# Reading a Binding Surface: An Antibody on a HicB-Family Antitoxin

What does the binder cover on this target, a type II toxin-antitoxin system HicB family antitoxin? Mostly one face of a helix, rich in glutamates and lysines, with a greasy stretch and nearby loops beside it. The binder is an antibody Fv, and its heavy chain does most of the work. Every structure here, and every change in binding, is a computational model's prediction, not an observation.

Target sequence: MKLTVDIHKGEKFFIARVPELGVTTQGKTRQEAKKNLKEAVQLHLESMVEYMIEKGNVKFSNNRVISLSK

Starting binder, heavy then light chain: VH: QVQLVQSGAEVKKPGASVKVSCKASGYYFLYRKIHWVRQAPGQGLEWMGYIFPVLDSTEYNQKFKDRVTMTRDTSTSTVYMELSSLRSEDTAVYYCARYRQRHGSLDYWGQGTLVTVSS VL: DVVMTQSPLSLPVTLGQPASISCRSSQSADDGNGNSYLHWFQQRPGQSPRRLIYKISNRASGVPDRFSGSGSGTDFTLKISRVEAEDVGVYYCSQNYHNIVTFGGGTKVEIK

Co-folded model of the target and the binder:
């Protein structure tokens, strides 16, 4: 998976964003905004997968979908 | 059950490289980071870096940055740690460990791989 | 860089008695959002480390309730209320900062 990273200076903070995931963070420096974005993206991707399991539609083992028995 | 199964022990000469594998099972391989931690004989734990498989992104401890490479094979759910220009002080047990972002911590560890560097 | 200091380095304990291990960090474990990334690991002789406590006081799955963690800021404690023979090993505190992990030097717990 490849994601777009956009980092720019706002009024007082650097703004870092991944548009494909709708994740936006900020920081006092460019480096801090980038670090915050990395953490937020990792948490977002973890949460997406946990949500899919919680709905009971799929199970995951490694990279494979293990569908629930009907 | 989450398992991280590592490759077997290796004996290397100074100046060589070693590539240790860590095969993951029982969870979403792509969506959790795997960290590498080493332990020299009689010493504590030393963090080396991580790989995030879904993005193929890495971060390395600056101590190892010029000598370490972490890669993954998504088809086999396996990560690799390669350490080059080996020295005697690189003799250690090398562990892979899964990272849980929500906890901010390592939660499952591989069995370890002894790498011995000697003439 | 973050420096983690554990004390004592060696802790001989009588079976059935409590044990207490201290960990101090050169930098706060708090992320400013209510998270404190201070963790404890156990390494039994000849085994891999295993997670005991995450985020100061949360017991990992399968960890007996005789293990507890506490602390704040830069000072943290792991307690074993009644040491059992299986508790022999080395205990490490750990802190992460933006996914960079630092370990304490370890505390060796042994039965005297």
């Amino acid at each position: 998976m490849k994601l777009t990273v956009d980092i720019h200076k706002g009024e007082k903070f650097f703004i870092a964003r991944v548009p494909e995931l709708g994740v936006t963070t900020q920081g006092k420096t460019r480096q801090e905004a980038k670090k915050n974005l990395k953490e937020a993206v990792q948490l977002h991707l973890e949460s997406m997968v946990e949500y899919m399991i919680e709905k009971g539609n799929v199970k995951f083992s490694n990279n494979r979908v293990i569908s629930l028995s009907k | 059950q989450v398992q991280l199964v590592q490759s077997g022990a290796e004996v290397k000469k100074p100046g060589a490289s070693v590539k240790v594998s860590c095969k993951a099972s029982g969870y979403y391989f792509l969506y959790r980071k795997i960290h590498w931690v080493r332990q020299a004989p009689g010493q504590g734990l030393e963090w080396m870096g991580y790989i995030f498989p879904v993005l193929d992104s890495t971060e390395y401890n600056q101590k190892f940055k010029d000598r370490v490479t972490m890669t993954r094979d998504t088809s086999t759910s396996t990560v690799y740690m390669e350490l080059s220009s080996l020295r005697s002080e690189d003799t250690a047990v090398y562990y892979c460990a899964r990272y849980r972002q929500r906890h901010g911590s390592l939660d499952y560890w591989g069995q370890g791989t002894l790498v011995t560097v000697s003439s | 860089d973050v420096v983690m200091t554990q004390s004592p380095l060696s802790l001989p304990v009588t079976l059935g008695q409590p044990a207490s291990i201290s960990c101090r960090s050169s930098q706060s474990a708090d992320d400013g959002n209510g998270n404190s990334y201070l963790h404890w690991f156990q390494q039994r002789p000849g085994q891999s480390p295993r997670r005991l406590i995450y985020k100061i006081s949360n017991r990992a799955s399968g960890v007996p309730d005789r293990f507890s963690g506490s602390g704040s800021g830069t000072d943290f404690t792991l307690k074993i209320s009644r040491v059992e023979a299986e508790d022999v090993g080395v205990y490490y505190c750990s802190q992460n900062y933006h996914n960079i992990v630092t370990f304490g030097g370890g505390t060796k717990v042994e039965i005297k």

Binder residues carry H: or L: and are counted sequentially along each chain; target residues are called the target's. At the start, H:Tyr28, H:Phe29 and H:Tyr31 lie against the target's greasy stretch and loops. H:Arg32, H:Arg100 and H:Arg102 pair with the target's Glu50, the first two also with its Glu46. In the second heavy loop, H:Leu55 meets the target's Met1, Leu3 and Leu45, and H:Glu59 pairs with its Lys38. L:His98 adds contacts with the target's Lys35 and Glu39.

## The first and third heavy loops

Would H:Tyr28Phe + H:Arg102Lys strengthen how the binder grips the target? Yes, the grip is predicted to strengthen, and both substitutions are carried forward. Residue 28 stays against the target's Val49 and Phe60, trading Ile53 for Asn62 and Asn63. Residue 102 gives up its salt bridge to Glu50 and its hydrogen bonds, and now only rests against Glu50. Losing tyrosine's hydroxyl may suit the greasy part of this patch, but the pair can't be credited separately.

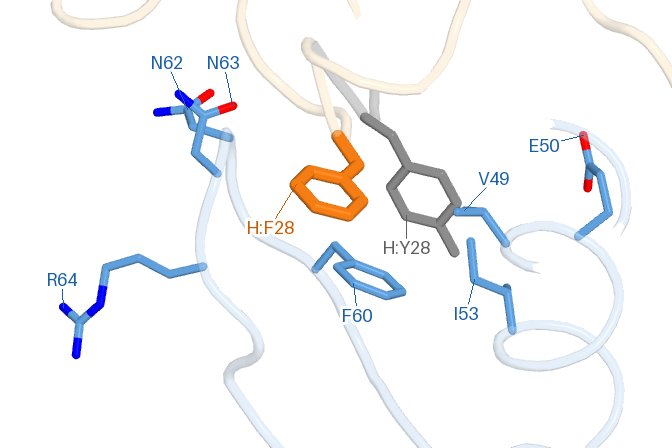
H:Tyr28Phe near the target's Val49, Phe60, Asn62 and Asn63, with the old side chain gray, the new one orange and target residues blue. Only one of the repeated predictions is pictured each time, with dashes for its possible hydrogen bonds; only those that persist from model to model count as bonds in the text.

How does H:Tyr99Trp alter the way the binder recognises the target? Recognition is predicted to worsen, so the running best stands. Tyrosine only grazes the target's Glu46 from the third loop, and tryptophan does the same. The contacts don't explain the loss.

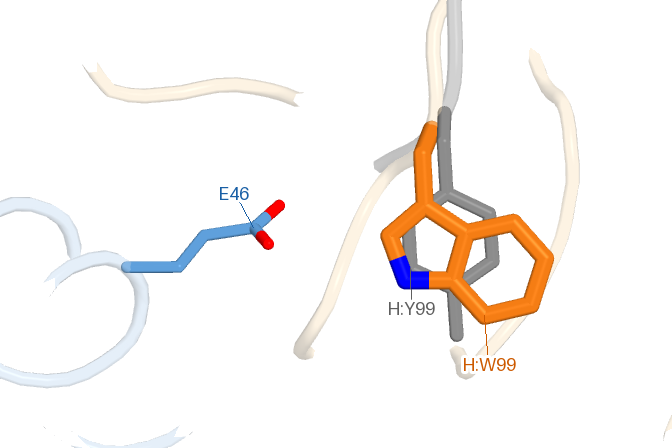
H:Tyr99Trp beside the target's Glu46.

Is the H:Lys33Ser mutant predicted to be the better binder here? No, it is predicted to be comparable, and the running best is kept. The lysine hydrogen-bonds to the target's Gln42 and pairs with Glu46; the short serine makes only slight contact with Gln42. Meanwhile H:Gln101 gains contact with Gln42 and a backbone hydrogen bond to Glu46, which may offset what is lost.

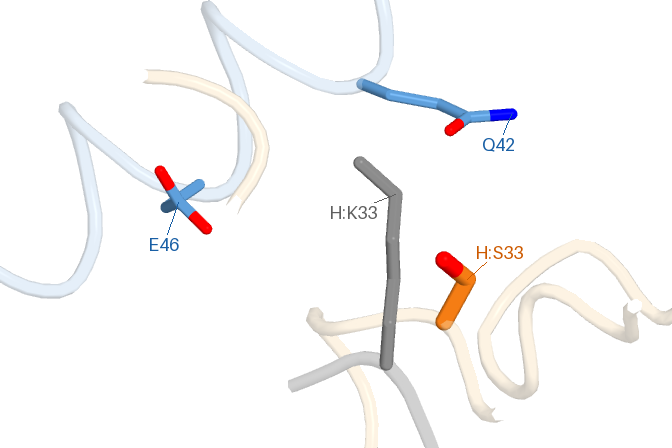
H:Lys33Ser with the target's Gln42 and Glu46.

## The outer strand of the second loop, and the third loop

Is the H:Thr58Asp + H:Gln101Asn + H:Lys102Arg mutant worse at binding the target than the running best? Yes, it is predicted to be worse, and the running best stays. Residue 58 keeps its backbone hydrogen bond to the target's Lys38. H:Asn101 leaves Leu43 for Glu50 and Ser47, while H:Arg102 forms a salt bridge with Glu54. H:Glu59, however, loses its salt bridge to Lys38, a plausible cost, though three changes came together.

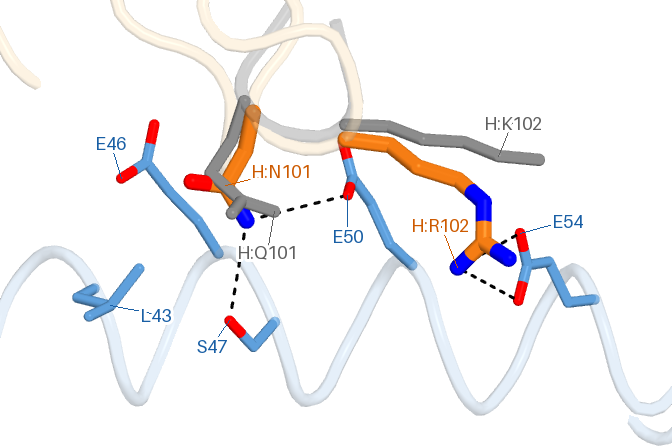
H:Gln101Asn and H:Lys102Arg among the target's Leu43, Glu46, Ser47, Glu50 and Glu54.

Would you keep the H:Tyr99Asp mutant or drop it? Drop it; predicted binding suffers badly. The tyrosine's light touch on the target's Glu46 disappears, and nearby H:Arg100 loses its salt bridge to Glu50. A negative side chain is probably unwelcome so near the target's glutamates.

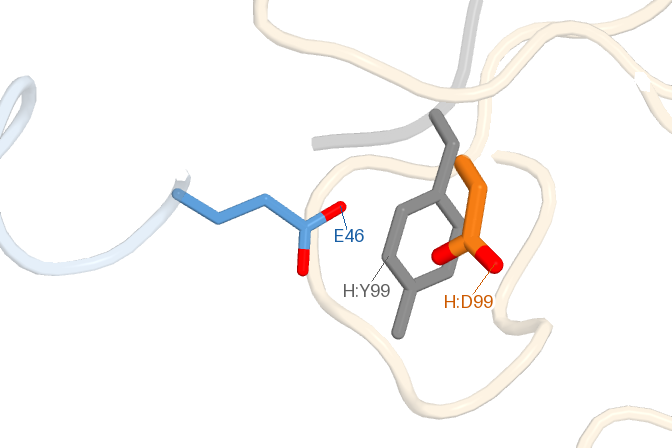
H:Tyr99Asp beside the target's Glu46.

Would H:Thr58Trp strengthen how the binder grips the target? No, predicted binding stays roughly where it was, and threonine remains in the running best. The contact here is a hydrogen bond from the binder's backbone to the target's Lys38, and it survives the substitution. That may be why so large a side chain makes little difference.

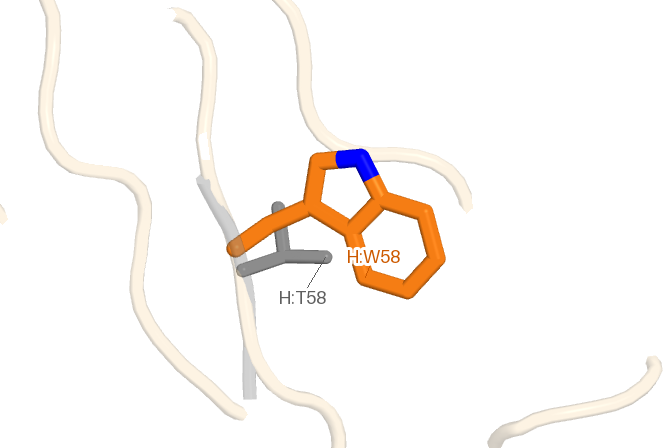
H:Thr58Trp, with no target residue close enough to be drawn.

How does H:Phe28Ile + H:Thr58Ile + H:Lys102Arg alter the way the binder recognises the target? Recognition is predicted to worsen, and none of the three is kept. H:Ile28 still reaches the target's Val49 and Phe60, and adds Ile53 and Val65. H:Arg102 regains a salt bridge with Glu50, but residue 58 loses its bond to Lys38. That loss may contribute, though the mutant cannot separate the three changes.

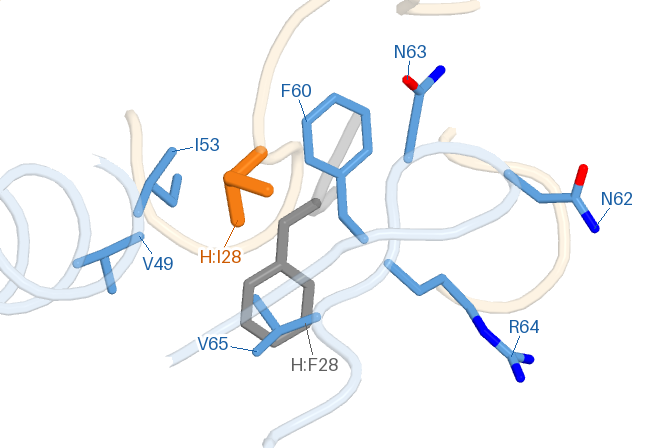
H:Phe28Ile with the target's Val49, Ile53, Phe60 and Val65.

## Around H:Tyr50 in the second loop

Is the H:Leu30Ile + H:Tyr50Phe + H:Ser57Asp mutant predicted to be the better binder here? No, it is predicted to be far worse, so all three are dropped. In the running best, H:Leu30 touches the target's Asn63, while H:Tyr50 and H:Ser57 both hydrogen-bond to its Gln42. The model cannot place the mutant reliably. Phenylalanine lacks the hydroxyl that tyrosine can use for such a bond, one possible factor among three.

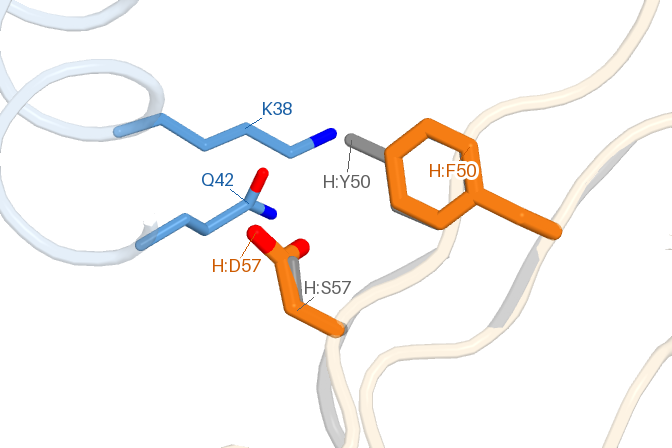
H:Tyr50Phe and H:Ser57Asp near the target's Lys38 and Gln42, with the mutant laid onto the earlier design's pose.

Is the H:Tyr50Leu mutant worse at binding the target than the running best? Yes, it is predicted to be worse, and tyrosine stays. Leucine loses both the hydrogen bond and the close contact with the target's Gln42. H:Glu59 also loses its salt bridge to Lys38, while L:Asn99 gains a hydrogen bond to Gln42. Leucine is greasy but has no polar group to offer Gln42, which probably matters here.

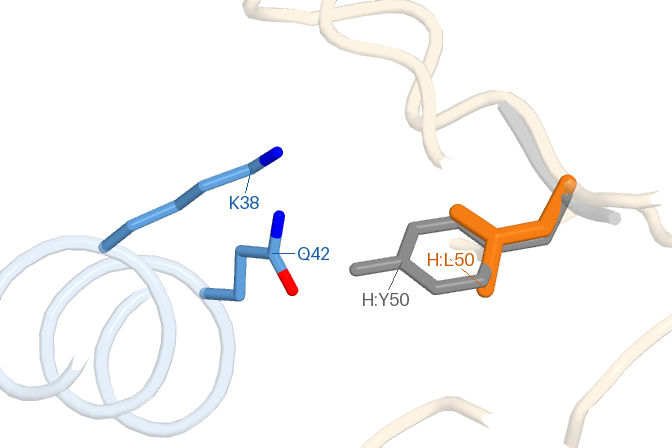
H:Tyr50Leu with the target's Lys38 and Gln42.

Would you keep the H:Tyr31Gln + H:Ser57Gly + H:Lys102Gln mutant or drop it? Drop it; predicted binding suffers heavily. Before the change, H:Tyr31 lies against the target's Met1, Leu45 and Val49, H:Ser57 bonds to Gln42, and H:Lys102 sits by Glu50. Afterwards there is no dependable placement to read. Glutamine is a poor match for the greasy surface under H:Tyr31, but the blame can't be assigned to one position.

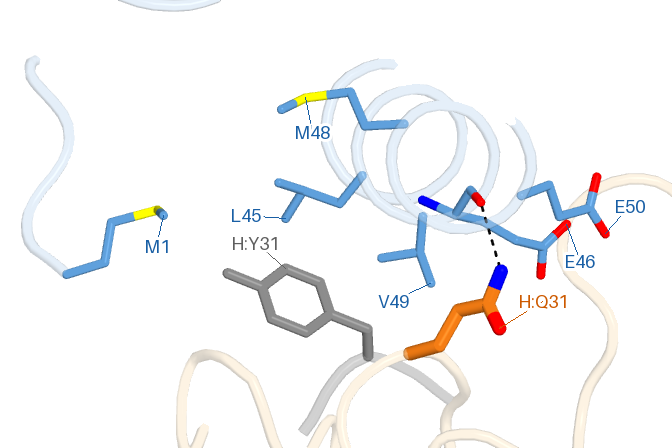
H:Tyr31Gln among the target's Met1, Leu45, Met48 and Val49.

Would H:Tyr50Thr + H:Glu59Met strengthen how the binder grips the target? No, the grip is predicted to weaken greatly, and the running best holds. H:Tyr50 serves the target's Gln42, and H:Glu59 forms a salt bridge with its Lys38. The model finds no trustworthy arrangement for the replacements. Methionine has no charge with which to answer the lysine, a likely part of the trouble.

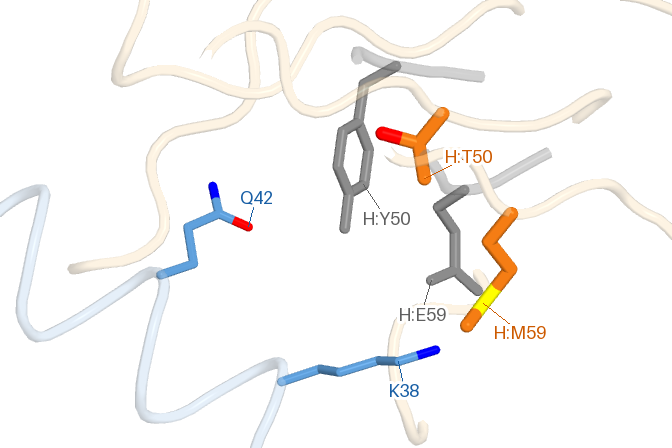
H:Tyr50Thr and H:Glu59Met with the target's Lys38 and Gln42.

## The glutamate-facing loops and their greasy neighbours

How does H:Arg32Tyr + H:Lys33Ser + H:Tyr99Trp alter the way the binder recognises the target? Recognition is predicted to improve, and all three are carried forward. H:Tyr32 exchanges a salt bridge with the target's Glu50 for contact with Glu46. H:Ser33 keeps a hydrogen bond to Gln42, and H:Trp99 touches Gln42 lightly. The binder also settles differently, bringing H:Phe52 against Val41 and H:Val54 against Leu3. Ser33 alone was level and Trp99 alone was worse, so the gain probably depends on the combination or on Tyr32.

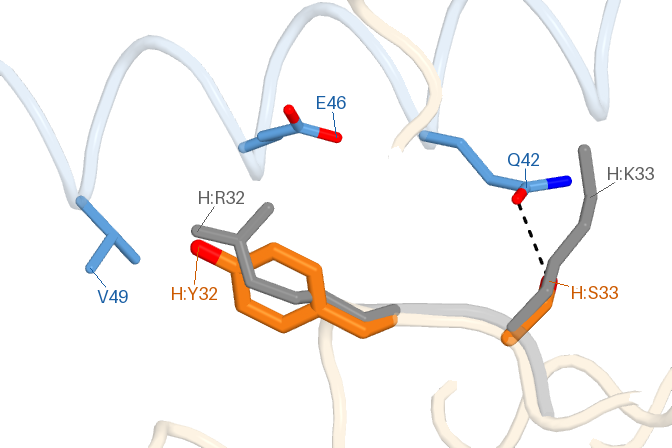
H:Arg32Tyr and H:Lys33Ser near the target's Gln42, Glu46 and Val49, with the old binder laid onto the new pose.

Is the H:Tyr31Trp + H:Arg100Glu mutant predicted to be the better binder here? No, it is predicted to be far worse, and neither change is kept. H:Trp31 holds the tyrosine's contacts and adds the target's Met52. H:Glu100, though, replaces an arginine that paired with the target's Glu46 and Glu50, setting negative against negative. That repulsion is the likelier culprit, but the two changes are not separated.

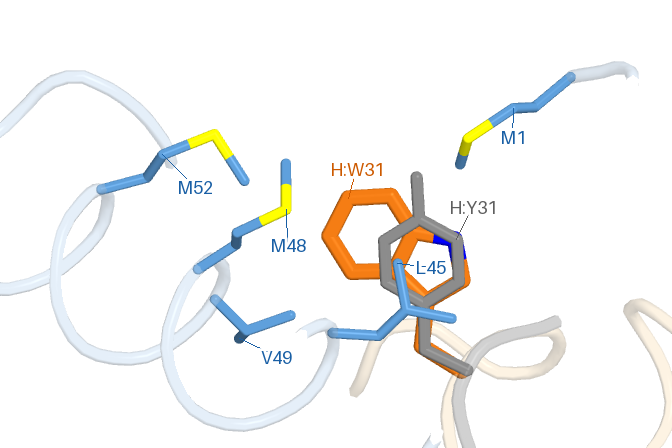
H:Tyr31Trp among the target's Met1, Leu45, Met48, Val49 and Met52.

Is the H:Tyr27Arg + H:Leu55Arg mutant worse at binding the target than the running best? Yes, it is predicted to be much worse, and both are dropped. H:Tyr27 only skims the target's Phe60 and Asn63, while H:Leu55 rests on its Leu3. No reliable pose emerges for the mutant. A charged arginine probably fits poorly against leucine, though H:Tyr27Arg may share the blame.

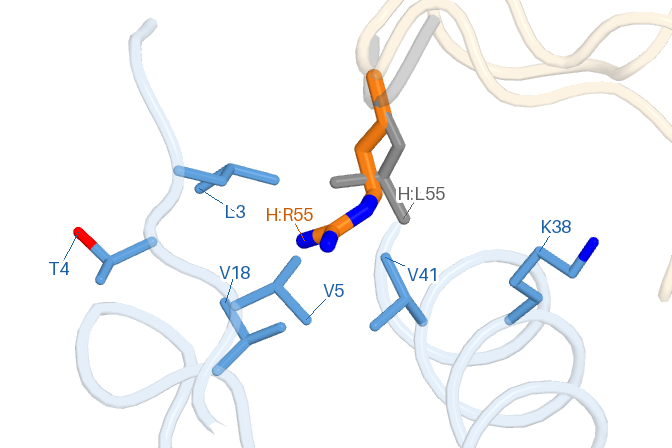
H:Leu55Arg near the target's Leu3, Val5 and Val41, with the mutant laid onto the earlier design's pose.

Would you keep the H:Arg100Asn mutant or drop it? Keep it; binding is predicted to improve, and asparagine joins the running best. The arginine's salt bridges to the target's Glu46 and Glu50 vanish, leaving only a faint touch on Gln42 and Glu46. The contacts alone don't explain why giving up those charge pairs helps.

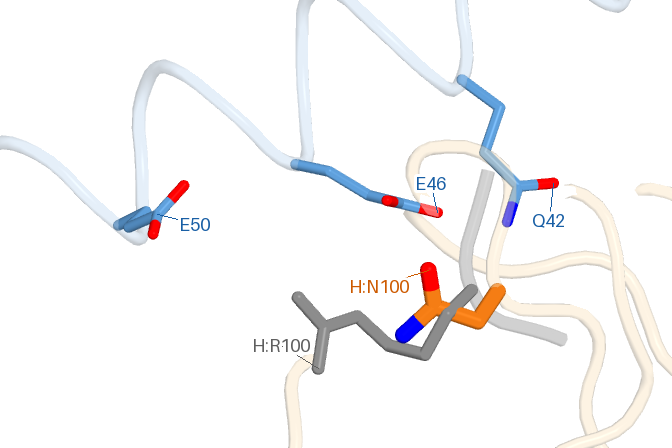
H:Arg100Asn with the target's Gln42, Glu46 and Glu50.

## The second loop against the helix

Would H:Tyr50Thr + H:Phe52Tyr + H:Lys102Tyr strengthen how the binder grips the target? No, the grip is predicted to weaken severely, and the running best stays. There, H:Tyr50 now hydrogen-bonds to the target's Lys38, H:Phe52 covers Lys38, Val41 and Gln42, and H:Lys102 pairs with Glu50. The mutant's own contacts can't be read with confidence. Tyrosine at 102 cannot supply the lysine's positive charge, a plausible cost within a triple change.

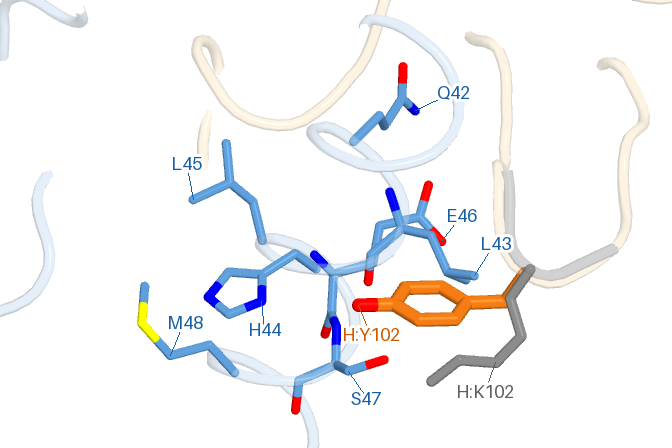
H:Lys102Tyr near the target's Leu43, Glu46 and Ser47, with the mutant laid onto the earlier design's pose.

How does H:Tyr32Asn + H:Ser57Arg + H:Thr58Ala alter the way the binder recognises the target? Recognition is predicted to worsen sharply, so all three are dropped. H:Tyr32 had rested on the target's Glu46, H:Ser57 had hydrogen-bonded to Lys38, and H:Thr58 had brushed Lys38. Again the model gives no firm placement. Arginine at 57 would bring positive charge towards a lysine, perhaps part of the problem.

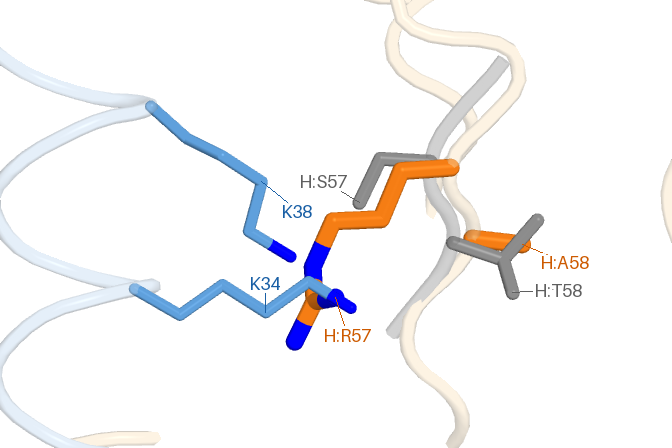
H:Ser57Arg and H:Thr58Ala near the target's Lys34 and Lys38, with the mutant laid onto the earlier design's pose.

The overall best is therefore the design completed by H:Arg100Asn. It also carries H:Tyr28Phe, H:Arg32Tyr, H:Lys33Ser, H:Tyr99Trp and H:Arg102Lys, and is predicted to bind far better than the start.

Final binder, heavy then light chain: VH: QVQLVQSGAEVKKPGASVKVSCKASGYFFLYYSIHWVRQAPGQGLEWMGYIFPVLDSTEYNQKFKDRVTMTRDTSTSTVYMELSSLRSEDTAVYYCARWNQKHGSLDYWGQGTLVTVSS VL: DVVMTQSPLSLPVTLGQPASISCRSSQSADDGNGNSYLHWFQQRPGQSPRRLIYKISNRASGVPDRFSGSGSGTDFTLKISRVEAEDVGVYYCSQNYHNIVTFGGGTKVEIK

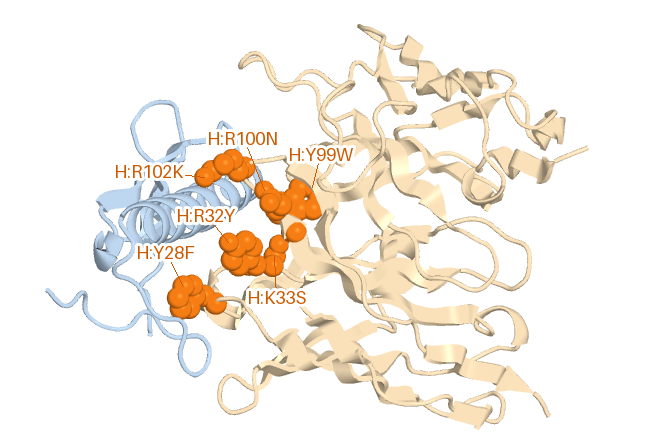
The whole final complex, target pale blue and binder pale orange, with the side chains that differ from the start as orange spheres.

## What this target wants from a binder

The predictions favor greasy or aromatic side chains over the target's greasy patches: Phe28 and Tyr31 near Val49, Phe52 by Val41, and Leu55 by Leu3 and Val5. Tyr50 deserves protection: leucine alone is predicted to be worse there, and mutants with phenylalanine or threonine fare far worse in company.

Near the target's Glu46 and Glu50, avoid added negative charge; Asp99 alone is strongly disfavored, and Glu100 appears in a failing pair. Yet more positive charge is not automatically better, since neutral Asn100 is favored over arginine. Lys102 keeps a useful-looking salt bridge to Glu50. Trp99 is favored only alongside Tyr32 and Ser33.

Facing the target's Lys35 and Lys38, keep the acidic Glu59 and the small, polar Ser57, though their replacements were tried only in combinations. Position 58 works mainly through its backbone, and tolerated tryptophan when changed alone.